# A minibinder against flavoprotein NrdI

The starting design was a 72-residue minibinder that lay against the flavoprotein NrdI with two helices and a loop. Every structure and binding outcome described here was computed, not measured.

Target sequence: MNILYISISGNTRAFAKHLAEYAEKMHAEDPVNPEVTLKEIHENSDFTKETEPFFTFVPTYLDGGNGLDNGDTEILTETMREYLEHEDNHKLCLGVVGSGNKNFNNQYCLTAKQYAQTFGFPFLADYELRGTPSDVTRIYQILAENNK

Starting design: SIENMTKKELIREAYIANDAIDLKAFEERERNEPNPEDDLKADLAVKIFKSISSSDPIEELREKSRKVLSYL

A model of the two together, with the target as the first chain:
């Protein structure tokens, strides 16, 4: 399974690494269990046309607001949105996993939900901050079930 | 330094700091070792951070960013 992710604080990178390590263990136990391949997107990444299906992982960073009636403008993660727009890469995206901080009310995972709405792929799962071991197990299963 | 940062850099640093403060309290709770001092720091930092906007004057952004970083 191919995962494209962007990481600002390192939390998404840490979760993606744990997910790939879990996938390696699961594949070693039974080859039916898919492996995970990671690709980090950042401001200095070459923008290329993807050739295989992938999942998107994006954290939530929004400009201003209280999470109730404002503060819905994406910041810091724009490069991921631009990558998905580049040569229609979003058409190969099977879905998006969001991360956030539940202290932000309606802003929780809003970036991932906006991507799902804008590009027409499903919002598949969420986790807080760096996630937990149970988040890794749960999200691996969700991705495997949606890996076409 | 904070004095030499743009508005975008100030907001990024405040976000990264708030994420680190929240992560510390989160991991403590996940190991069943909650620390009331770290929980309080996270509550105070996020209240300041929620008040940050790109429309704030740059001196206000510097002040708010310093306050958030002070909870690390």
């Amino acid at each position: 399974m191919n995962i494209l992710y962007i990481s600002i604080s390192g939390n998404t990178r840490a979760f993606a690494k744990h997910l790939a390590e879990y996938a390696e263990k699961m594949h070693a136990e039974d080859p039916v269990n898919p492996e995970v391949t990671l690709k980090e997107i950042h401001e200095n990444s070459d923008f290329t046309k993807e050739t295989e299906p992938f999942f998107t992982f994006v954290p939530t960073y929004l400009d201003g607001g209280n999470g109730l009636d404002n503060g819905d403008t994406e910041i810091l993660t724009e490069t991921m949105r631009e990558y998905l727009e580049h040569e229609d890469n979003h058409k190969l995206c099977l879905g998006v996993v969001g991360s956030g901080n539940k202290n932000f009310n309606n802003q929780y995972c809003l970036t991932a939900k906006q991507y799902a709405q804008t590009f027409g792929f499903p919002f598949l799962a969420d986790y807080e901050l760096r996630g937990t071991p149970s988040d890794v197990t749960r999200i691996y299963q969700i991705l495997a079930e949606n890996n076409k | 330094s904070i004095e030499n940062m743009t508005k975008k850099e100030l907001i990024r640093e405040a976000y990264i700091a708030n994420d680190a403060i929240d992560l510390k309290a989160f991991e403590e709770r996940e190991r069943n070792e909650p620390n009331p001092e770290d929980d309080l720091k996270a509550d105070l930092a996020v209240k300041i951070f929620k008040s940050i906007s790109s429309s704030d004057p740059i001196e206000e952004l510097r002040e708010k960013s310093r306050k958030v970083l002070s909870y690390l």

Helix 1 supplied most of the interface. Binder Arg12, Tyr15 and Ile16 rested on target loops bearing Ile8, Tyr61, Ile75 and Leu76, while binder Asp19 and Asp22 made hydrogen bonds near the middle of the site. Farther along, binder Leu23, Phe26 and Glu30 covered the target stretch from Glu128 to Thr132. On helix 2, Val46, Phe49 and Lys50 gathered around target Phe104, and Ser54 in the following loop hydrogen-bonded to target Asp63.

Each design was made from, and compared with, the best one so far, called the template.

## Design 1

With arginine 12 changed to glutamate and aspartate 22 to arginine, the predicted grip on the target was looser. In the template, binder Arg12 leaned on target Leu76, and binder Asp22 hydrogen-bonded to target Asn101 and touched Leu129. The variant could not be placed reliably, and either charge reversal could have been responsible.

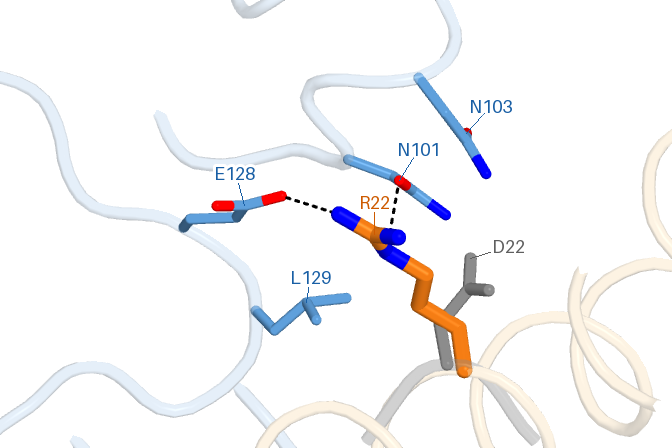
Aspartate 22 to arginine, with the old side chain in gray, the new one in orange, and target Asn101, Asn103, Glu128 and Leu129 in blue. Each close-up shows one of several predicted models, with close polar atoms joined by dashes; some don't hold up in repeat predictions, and the text doesn't count them.

## Design 2

The binder was changed by aspartate 19 to alanine and glutamate 27 to glutamine, and modelled binding was impaired. Alanine cannot make the hydrogen bonds that binder Asp19 formed with target Ser9 and Tyr61. Binder Glu27 had only grazed target Arg130, so position 19 seemed the likelier cause, though no dependable complex confirmed this.

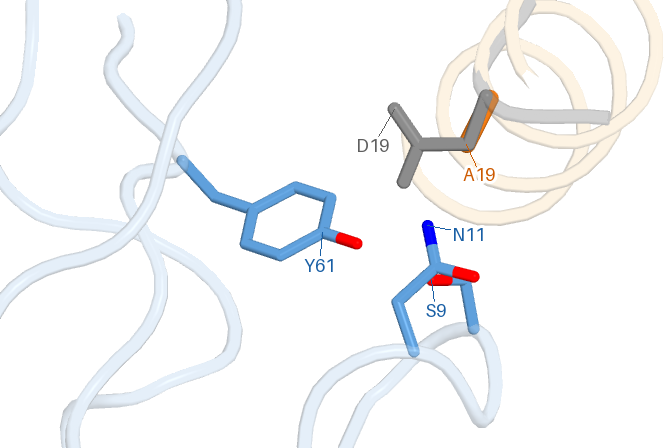
Aspartate 19 to alanine, beside target Ser9, Asn11 and Tyr61.

## Design 3

Relative to the template, tyrosine 15 to leucine with leucine 23 to methionine was predicted to bind far worse. Binder Tyr15 had lain against target Tyr61, Ile75 and Leu76 and hydrogen-bonded to the Leu62 backbone, while binder Leu23 met target Arg130. Leucine may have filled the ring's space poorly, but the variant's placement was uncertain and the mutations were not separated.

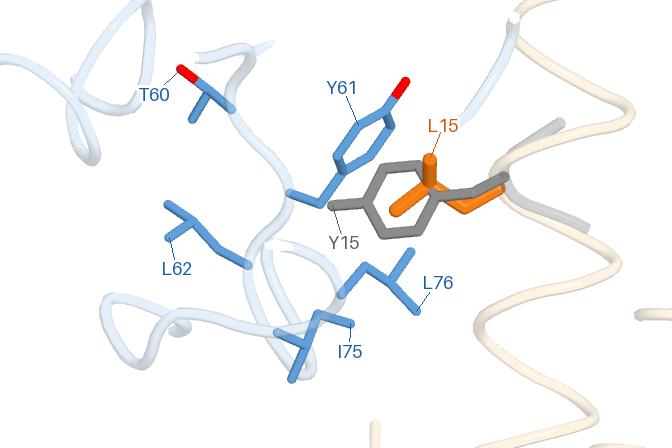
Tyrosine 15 to leucine, among target Tyr61, Leu62, Ile75 and Leu76.

## Design 4

The model suggested that tyrosine 15 to methionine with serine 54 to tyrosine hindered recognition of the target. One mutation removed the ring beside target Tyr61, and the other put a bulky group where binder Ser54 had hydrogen-bonded to target Asp63. No trustworthy structure emerged to show which mattered more.

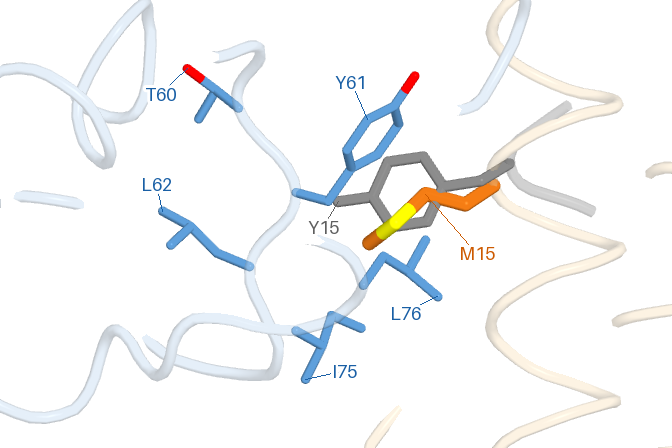
Tyrosine 15 to methionine, among target Tyr61, Leu62, Ile75 and Leu76.

## Design 5

For phenylalanine 26 to arginine, computed binding deteriorated. The binder's ring had covered target Glu128, Leu129 and Thr132. Arginine formed a salt bridge with Glu128 and stayed on Leu129, but left Thr132. Among other shifts, binder Asp19 lost its hydrogen bond to target Ser9, and binder Tyr15 came off target Leu76. The new charge pair apparently did not repay these losses.

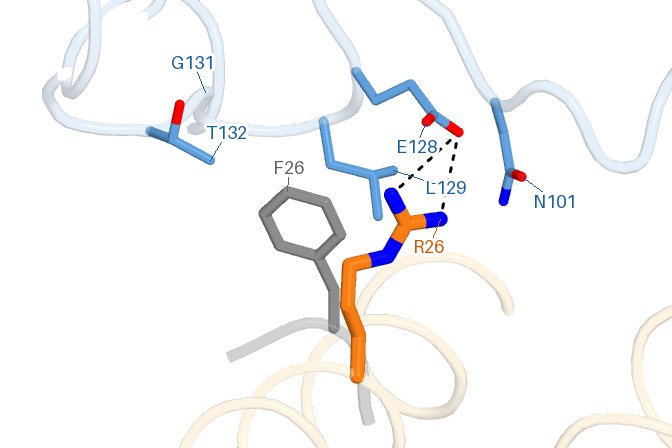
Phenylalanine 26 to arginine, near target Glu128, Leu129 and Thr132.

## Design 6

With aspartate 19 changed to asparagine and leucine 23 to tyrosine, the expected grip was far looser. Asparagine kept the size of the group facing target Ser9 and Tyr61 but removed its charge, and tyrosine added bulk beside target Arg130. Weaker hydrogen bonds and crowding were both plausible, but the binder's position was too uncertain to tell.

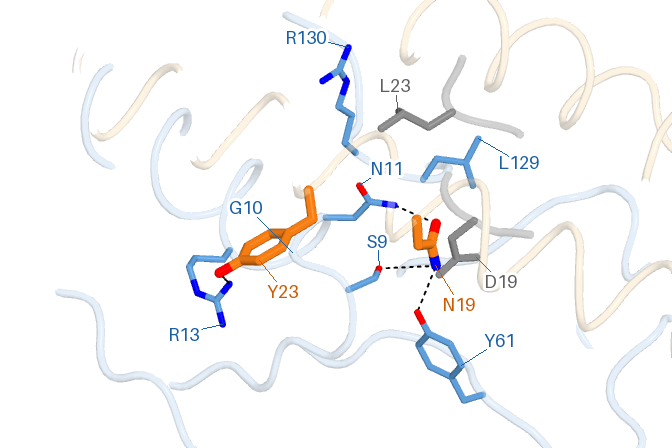
Aspartate 19 to asparagine and leucine 23 to tyrosine, with target Ser9, Tyr61, Leu129 and Arg130.

## Design 7

The single mutation tyrosine 15 to arginine impaired predicted binding and left no reliable arrangement of the complex. This tied a loss to position 15 alone. A flexible, charged side chain was presumably a poor match for the largely nonpolar surface of target Tyr61, Ile75 and Leu76.

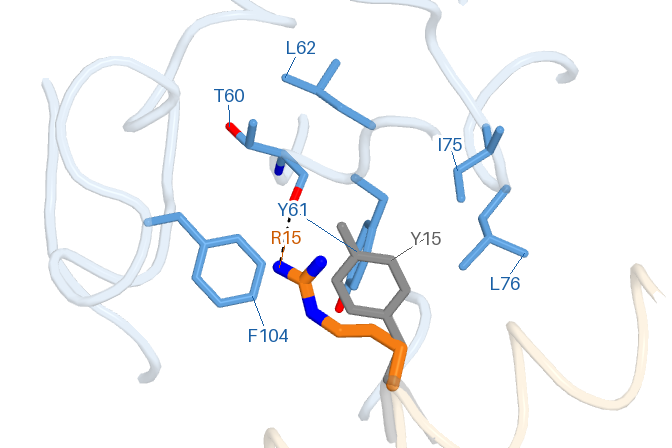
Tyrosine 15 to arginine, among target Tyr61, Leu62, Ile75, Leu76 and Phe104.

## Design 8

Relative to the template, lysine 8 to arginine was predicted to bind better. The lysine had only brushed target Glu43 and Leu76, whereas arginine formed salt bridges with target Glu43 and Glu78 and rested on Leu76. Its longer reach and broad charged group probably suited this acidic patch. Nearby, target Ile75 exchanged its contact with binder Tyr15 for one with binder Ile11. This design became the template.

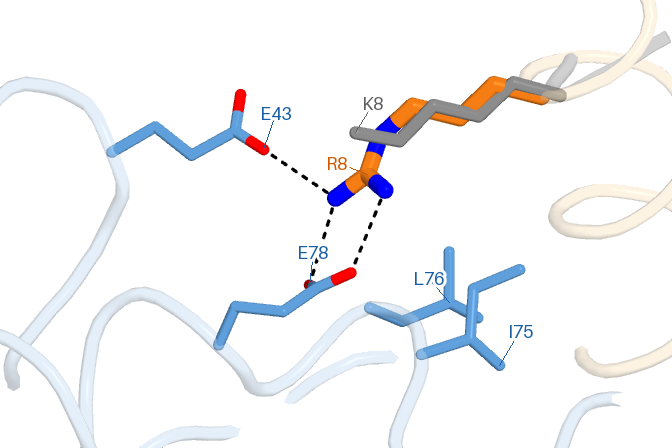
Lysine 8 to arginine, facing target Glu43, Leu76 and Glu78.

## Design 9

The model suggested that arginine 8 to tyrosine with aspartate 19 to leucine greatly hindered recognition. Tyrosine cannot form salt bridges with target Glu43 and Glu78, and a leucine side chain cannot hydrogen-bond to target Ser9 and Tyr61. Losing polar partners at both sites was a likely explanation, although the variant had no well-defined placement.

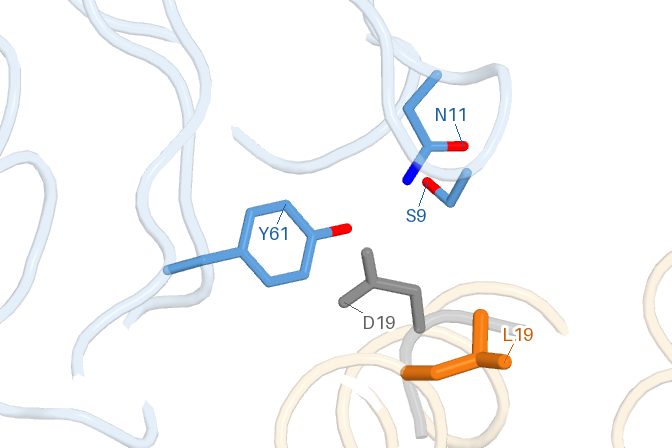
Aspartate 19 to leucine, beside target Ser9, Asn11 and Tyr61.

## Design 10

For arginine 8 to tryptophan with aspartate 22 to phenylalanine, computed binding deteriorated sharply. In this template, binder Arg8 paired with the target's glutamates, and binder Asp22 hydrogen-bonded to target Asn101 and Asn103. Large, uncharged rings probably served these polar sites badly, but their contacts could not be established.

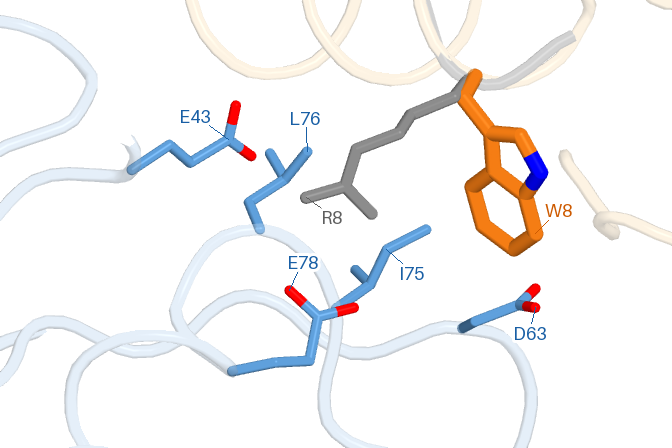
Arginine 8 to tryptophan, with the variant laid onto the template's pose, near target Glu43, Leu76 and Glu78.

## Design 11

The isoleucine 16 to methionine variant had a looser predicted grip than the template. Isoleucine had sat against target Ile8 and Ser9, while methionine kept only Ser9. The branched side chain seemed to supply a hydrophobic contact that the more flexible one missed.

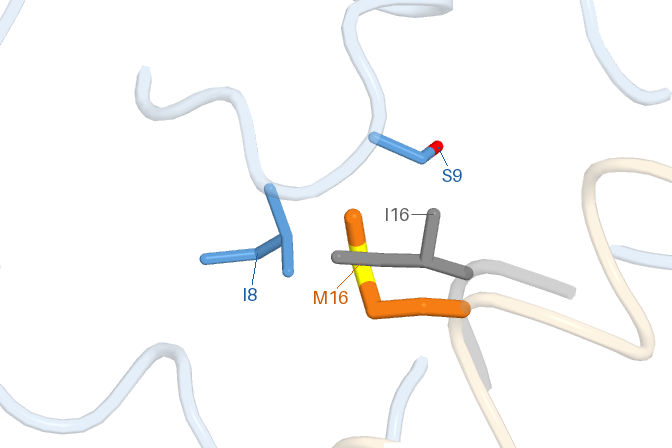
Isoleucine 16 to methionine, beside target Ile8 and Ser9.

## Design 12

The binder was changed by glutamate 30 to asparagine and phenylalanine 49 to methionine, and modelled binding was greatly enhanced. Binder Asn30 drew back from target Thr132, and binder Met49 lay on target Phe104 as the phenylalanine had, so the local contacts explained little.

Elsewhere, binder Ile52 gained a backbone hydrogen bond with target Gly64, and binder Asp19 and Lys50 settled against target Tyr61 and Asn66, respectively. Packing was lost between binder Val46 and target Phe104, and between binder Asp22 and target Asn101. Methionine may have let helix 2 seat differently, but neither mutation was tested alone. Both were carried forward.

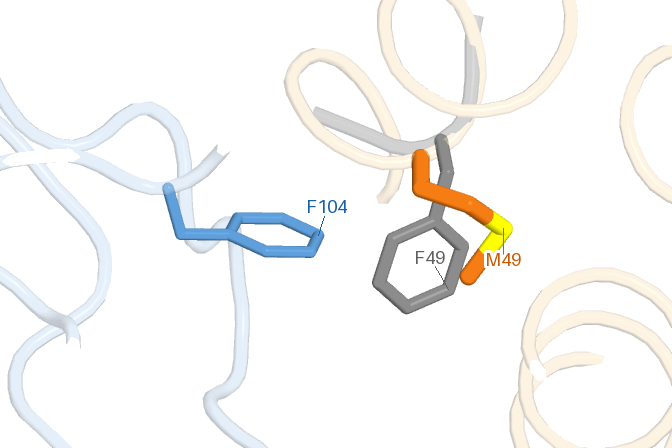
Phenylalanine 49 to methionine, against target Phe104.

## Design 13

Relative to the template, tyrosine 15 to isoleucine with methionine 49 to leucine was expected to bind worse. Binder Ile15 still touched target Tyr61 and Leu76 but lacked the hydrogen bond to Leu62, and binder Leu49 stayed on target Phe104. Binder Ile11, Ile16 and Lys50 also lost packing, suggesting a poorer fit along both helices.

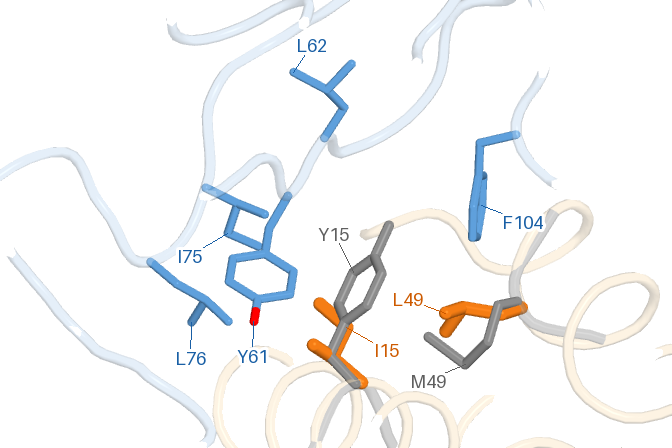
Tyrosine 15 to isoleucine and methionine 49 to leucine, with target Tyr61, Leu62, Leu76 and Phe104.

## Design 14

The model suggested that aspartate 22 to asparagine with asparagine 30 to glutamate enhanced recognition. The template's Asp22 hydrogen-bonded to target Asn101, while Asn22 also engaged target Asn103, perhaps because an amide can both donate and accept hydrogen bonds. Restoring binder Glu30 renewed the packing on target Thr132, and binder Val46 regained target Phe104. Either mutation could have helped, and both entered the template.

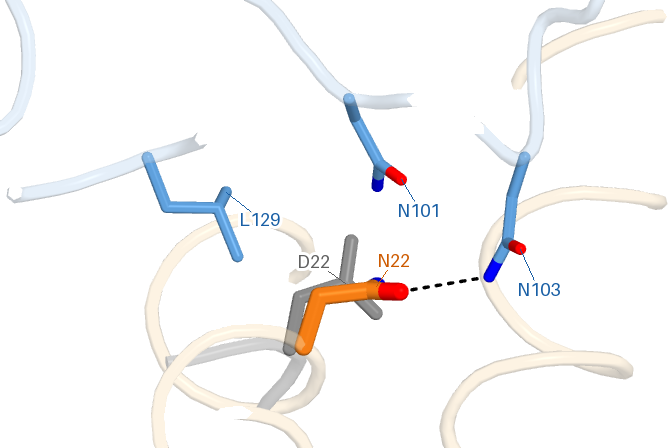
Aspartate 22 to asparagine, near target Asn101, Asn103 and Leu129.

## Design 15

For tyrosine 15 to glutamine with lysine 50 to phenylalanine, predicted binding deteriorated. Binder Gln15 remained against target Tyr61 and Leu76, and binder Phe50 touched target Asn66, Gly67 and Phe104. The old residues' hydrogen bonds to the target backbone at Leu62 and Asn103 were gone, however, as was the ring at position 15. The added packing apparently failed to compensate.

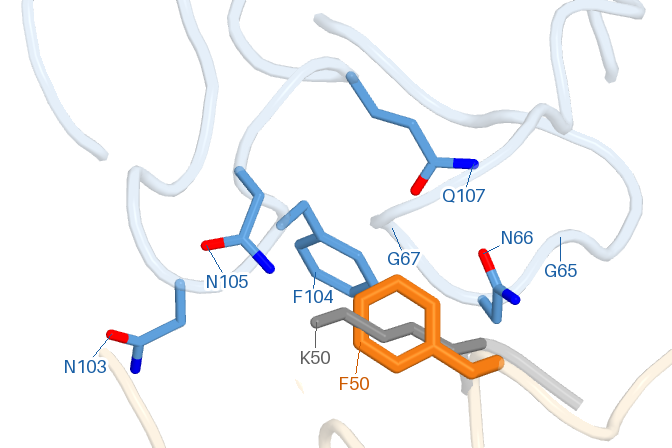
Lysine 50 to phenylalanine, near target Asn66, Gly67, Asn103 and Phe104.

## Design 16

The isoleucine 11 to methionine variant had a modelled grip about as tight as before. Methionine preserved the contact with target Ile75 and also reached target Asp63. Brushing a charged residue with a nonpolar side chain may have offered little, and the template kept Ile11.

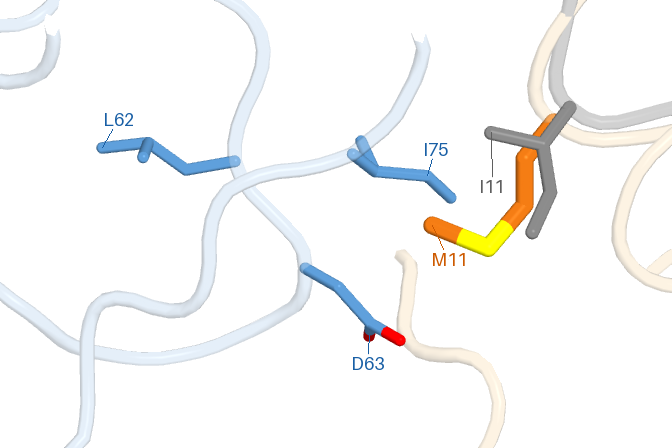
Isoleucine 11 to methionine, beside target Leu62, Asp63 and Ile75.

## Design 17

The binder was changed by tyrosine 15 to tryptophan and lysine 50 to threonine, with essentially no net effect on computed binding. Binder Trp15 covered target Tyr61 and Leu76 and extended to Phe104, which binder Thr50 also touched. The hydrogen bonds to the target's Leu62 and Asn103 backbone were lost, so they appeared dispensable here, perhaps offset by the larger ring. Neither mutation was retained.

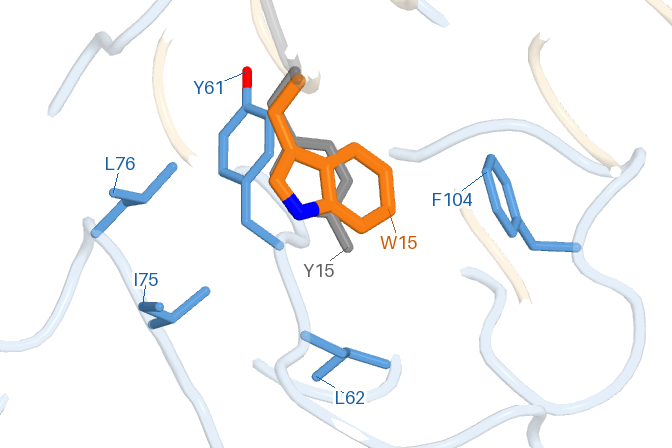
Tyrosine 15 to tryptophan, among target Tyr61, Leu62, Leu76 and Phe104.

## Design 18

Relative to the template, isoleucine 16 to glycine with lysine 50 to serine was predicted to bind worse. Glycine gave up target Ile8, scarcely reached Ser9, and may also have destabilized the binder's helix. Binder Ser50 made a backbone hydrogen bond with target Gly65 in place of lysine's contacts with target Asn103 and Phe104. Lost packing at either position could have accounted for the decline.

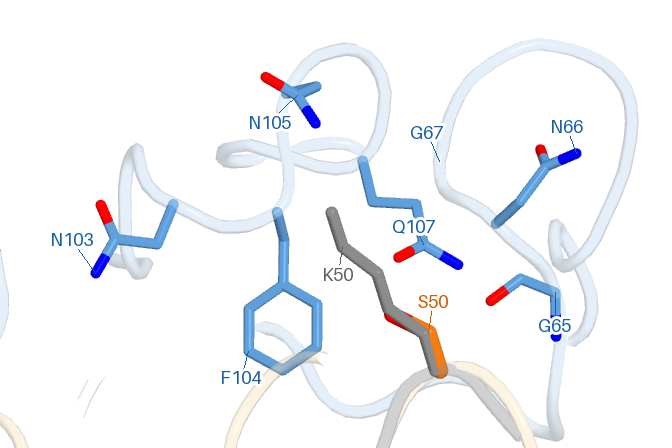
Lysine 50 to serine, near target Gly65, Asn103 and Phe104.

## Design 19

The model suggested that aspartate 19 to tyrosine with valine 46 to glutamate hindered recognition. Binder Tyr19 traded the hydrogen bonds to target Ser9 and Tyr61 for one to the Thr60 backbone, and lay against target Tyr61, Gly100 and Leu129. Binder Glu46 kept valine's packing and added a hydrogen bond to target Asn101. Binder Tyr15 and Ile16 slipped off target Leu76 and Ser9, respectively, suggesting that the larger side chains disturbed the surrounding fit.

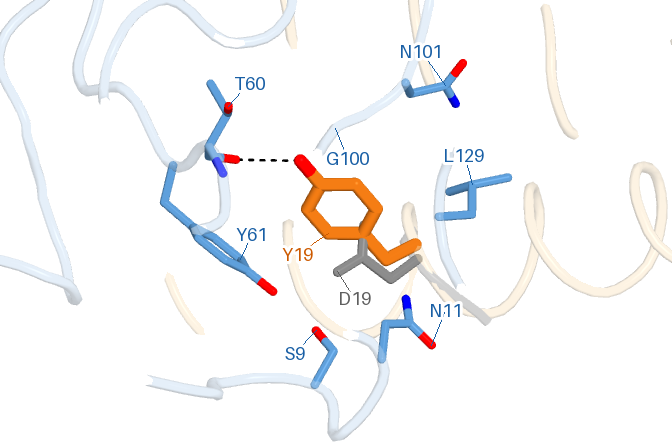
Aspartate 19 to tyrosine, among target Ser9, Thr60, Tyr61, Gly100 and Leu129.

## The best design

Design 14 was the best overall, with a confidently modelled interface and far better predicted binding than the start. Its net mutations were lysine 8 to arginine, aspartate 22 to asparagine and phenylalanine 49 to methionine.

Final sequence: SIENMTKRELIREAYIANDAINLKAFEERERNEPNPEDDLKADLAVKIMKSISSSDPIEELREKSRKVLSYL

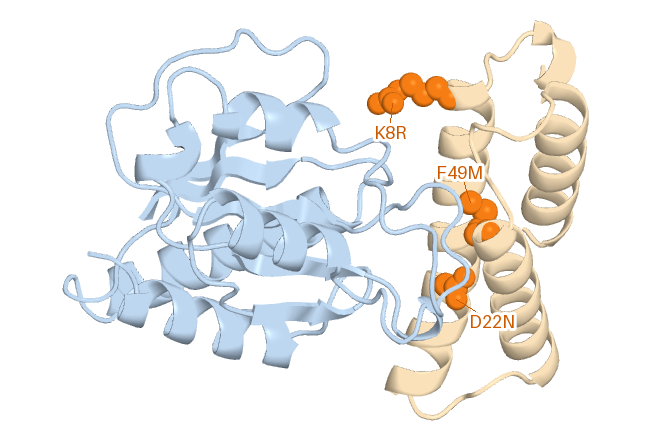
The whole final complex, with the target in pale blue, the binder in pale orange and the side chains that differ from the start as orange spheres.

## What NrdI wants from a binder

Along binder helix 1, the predictions favored arginine at position 8, facing target Glu43 and Glu78, and an aromatic ring at 15, against target Tyr61 and Leu76. Tyrosine served there, and tryptophan was tolerated in a paired change. They also favored isoleucine at 16, on target Ile8, and phenylalanine at 26, across target Glu128, Leu129 and Thr132.

Other preferences rested on paired mutations and were less certain. The best models had small polar residues in the middle of the helix: aspartate at 19 for target Ser9 and Tyr61, and asparagine at 22 for target Asn101 and Asn103. They kept binder Glu30 on target Thr132, surrounded target Phe104 with binder Val46, Met49 and Lys50, and hydrogen-bonded the following loop to target Asp63 and Gly64.

The predictions argued against nonaromatic residues at binder position 15, replacing Asp19, placing bulky rings at 8 or 22, and trimming 16 and 50 together. New salt bridges or hydrogen bonds did not ensure better computed binding when they came at the expense of established contacts.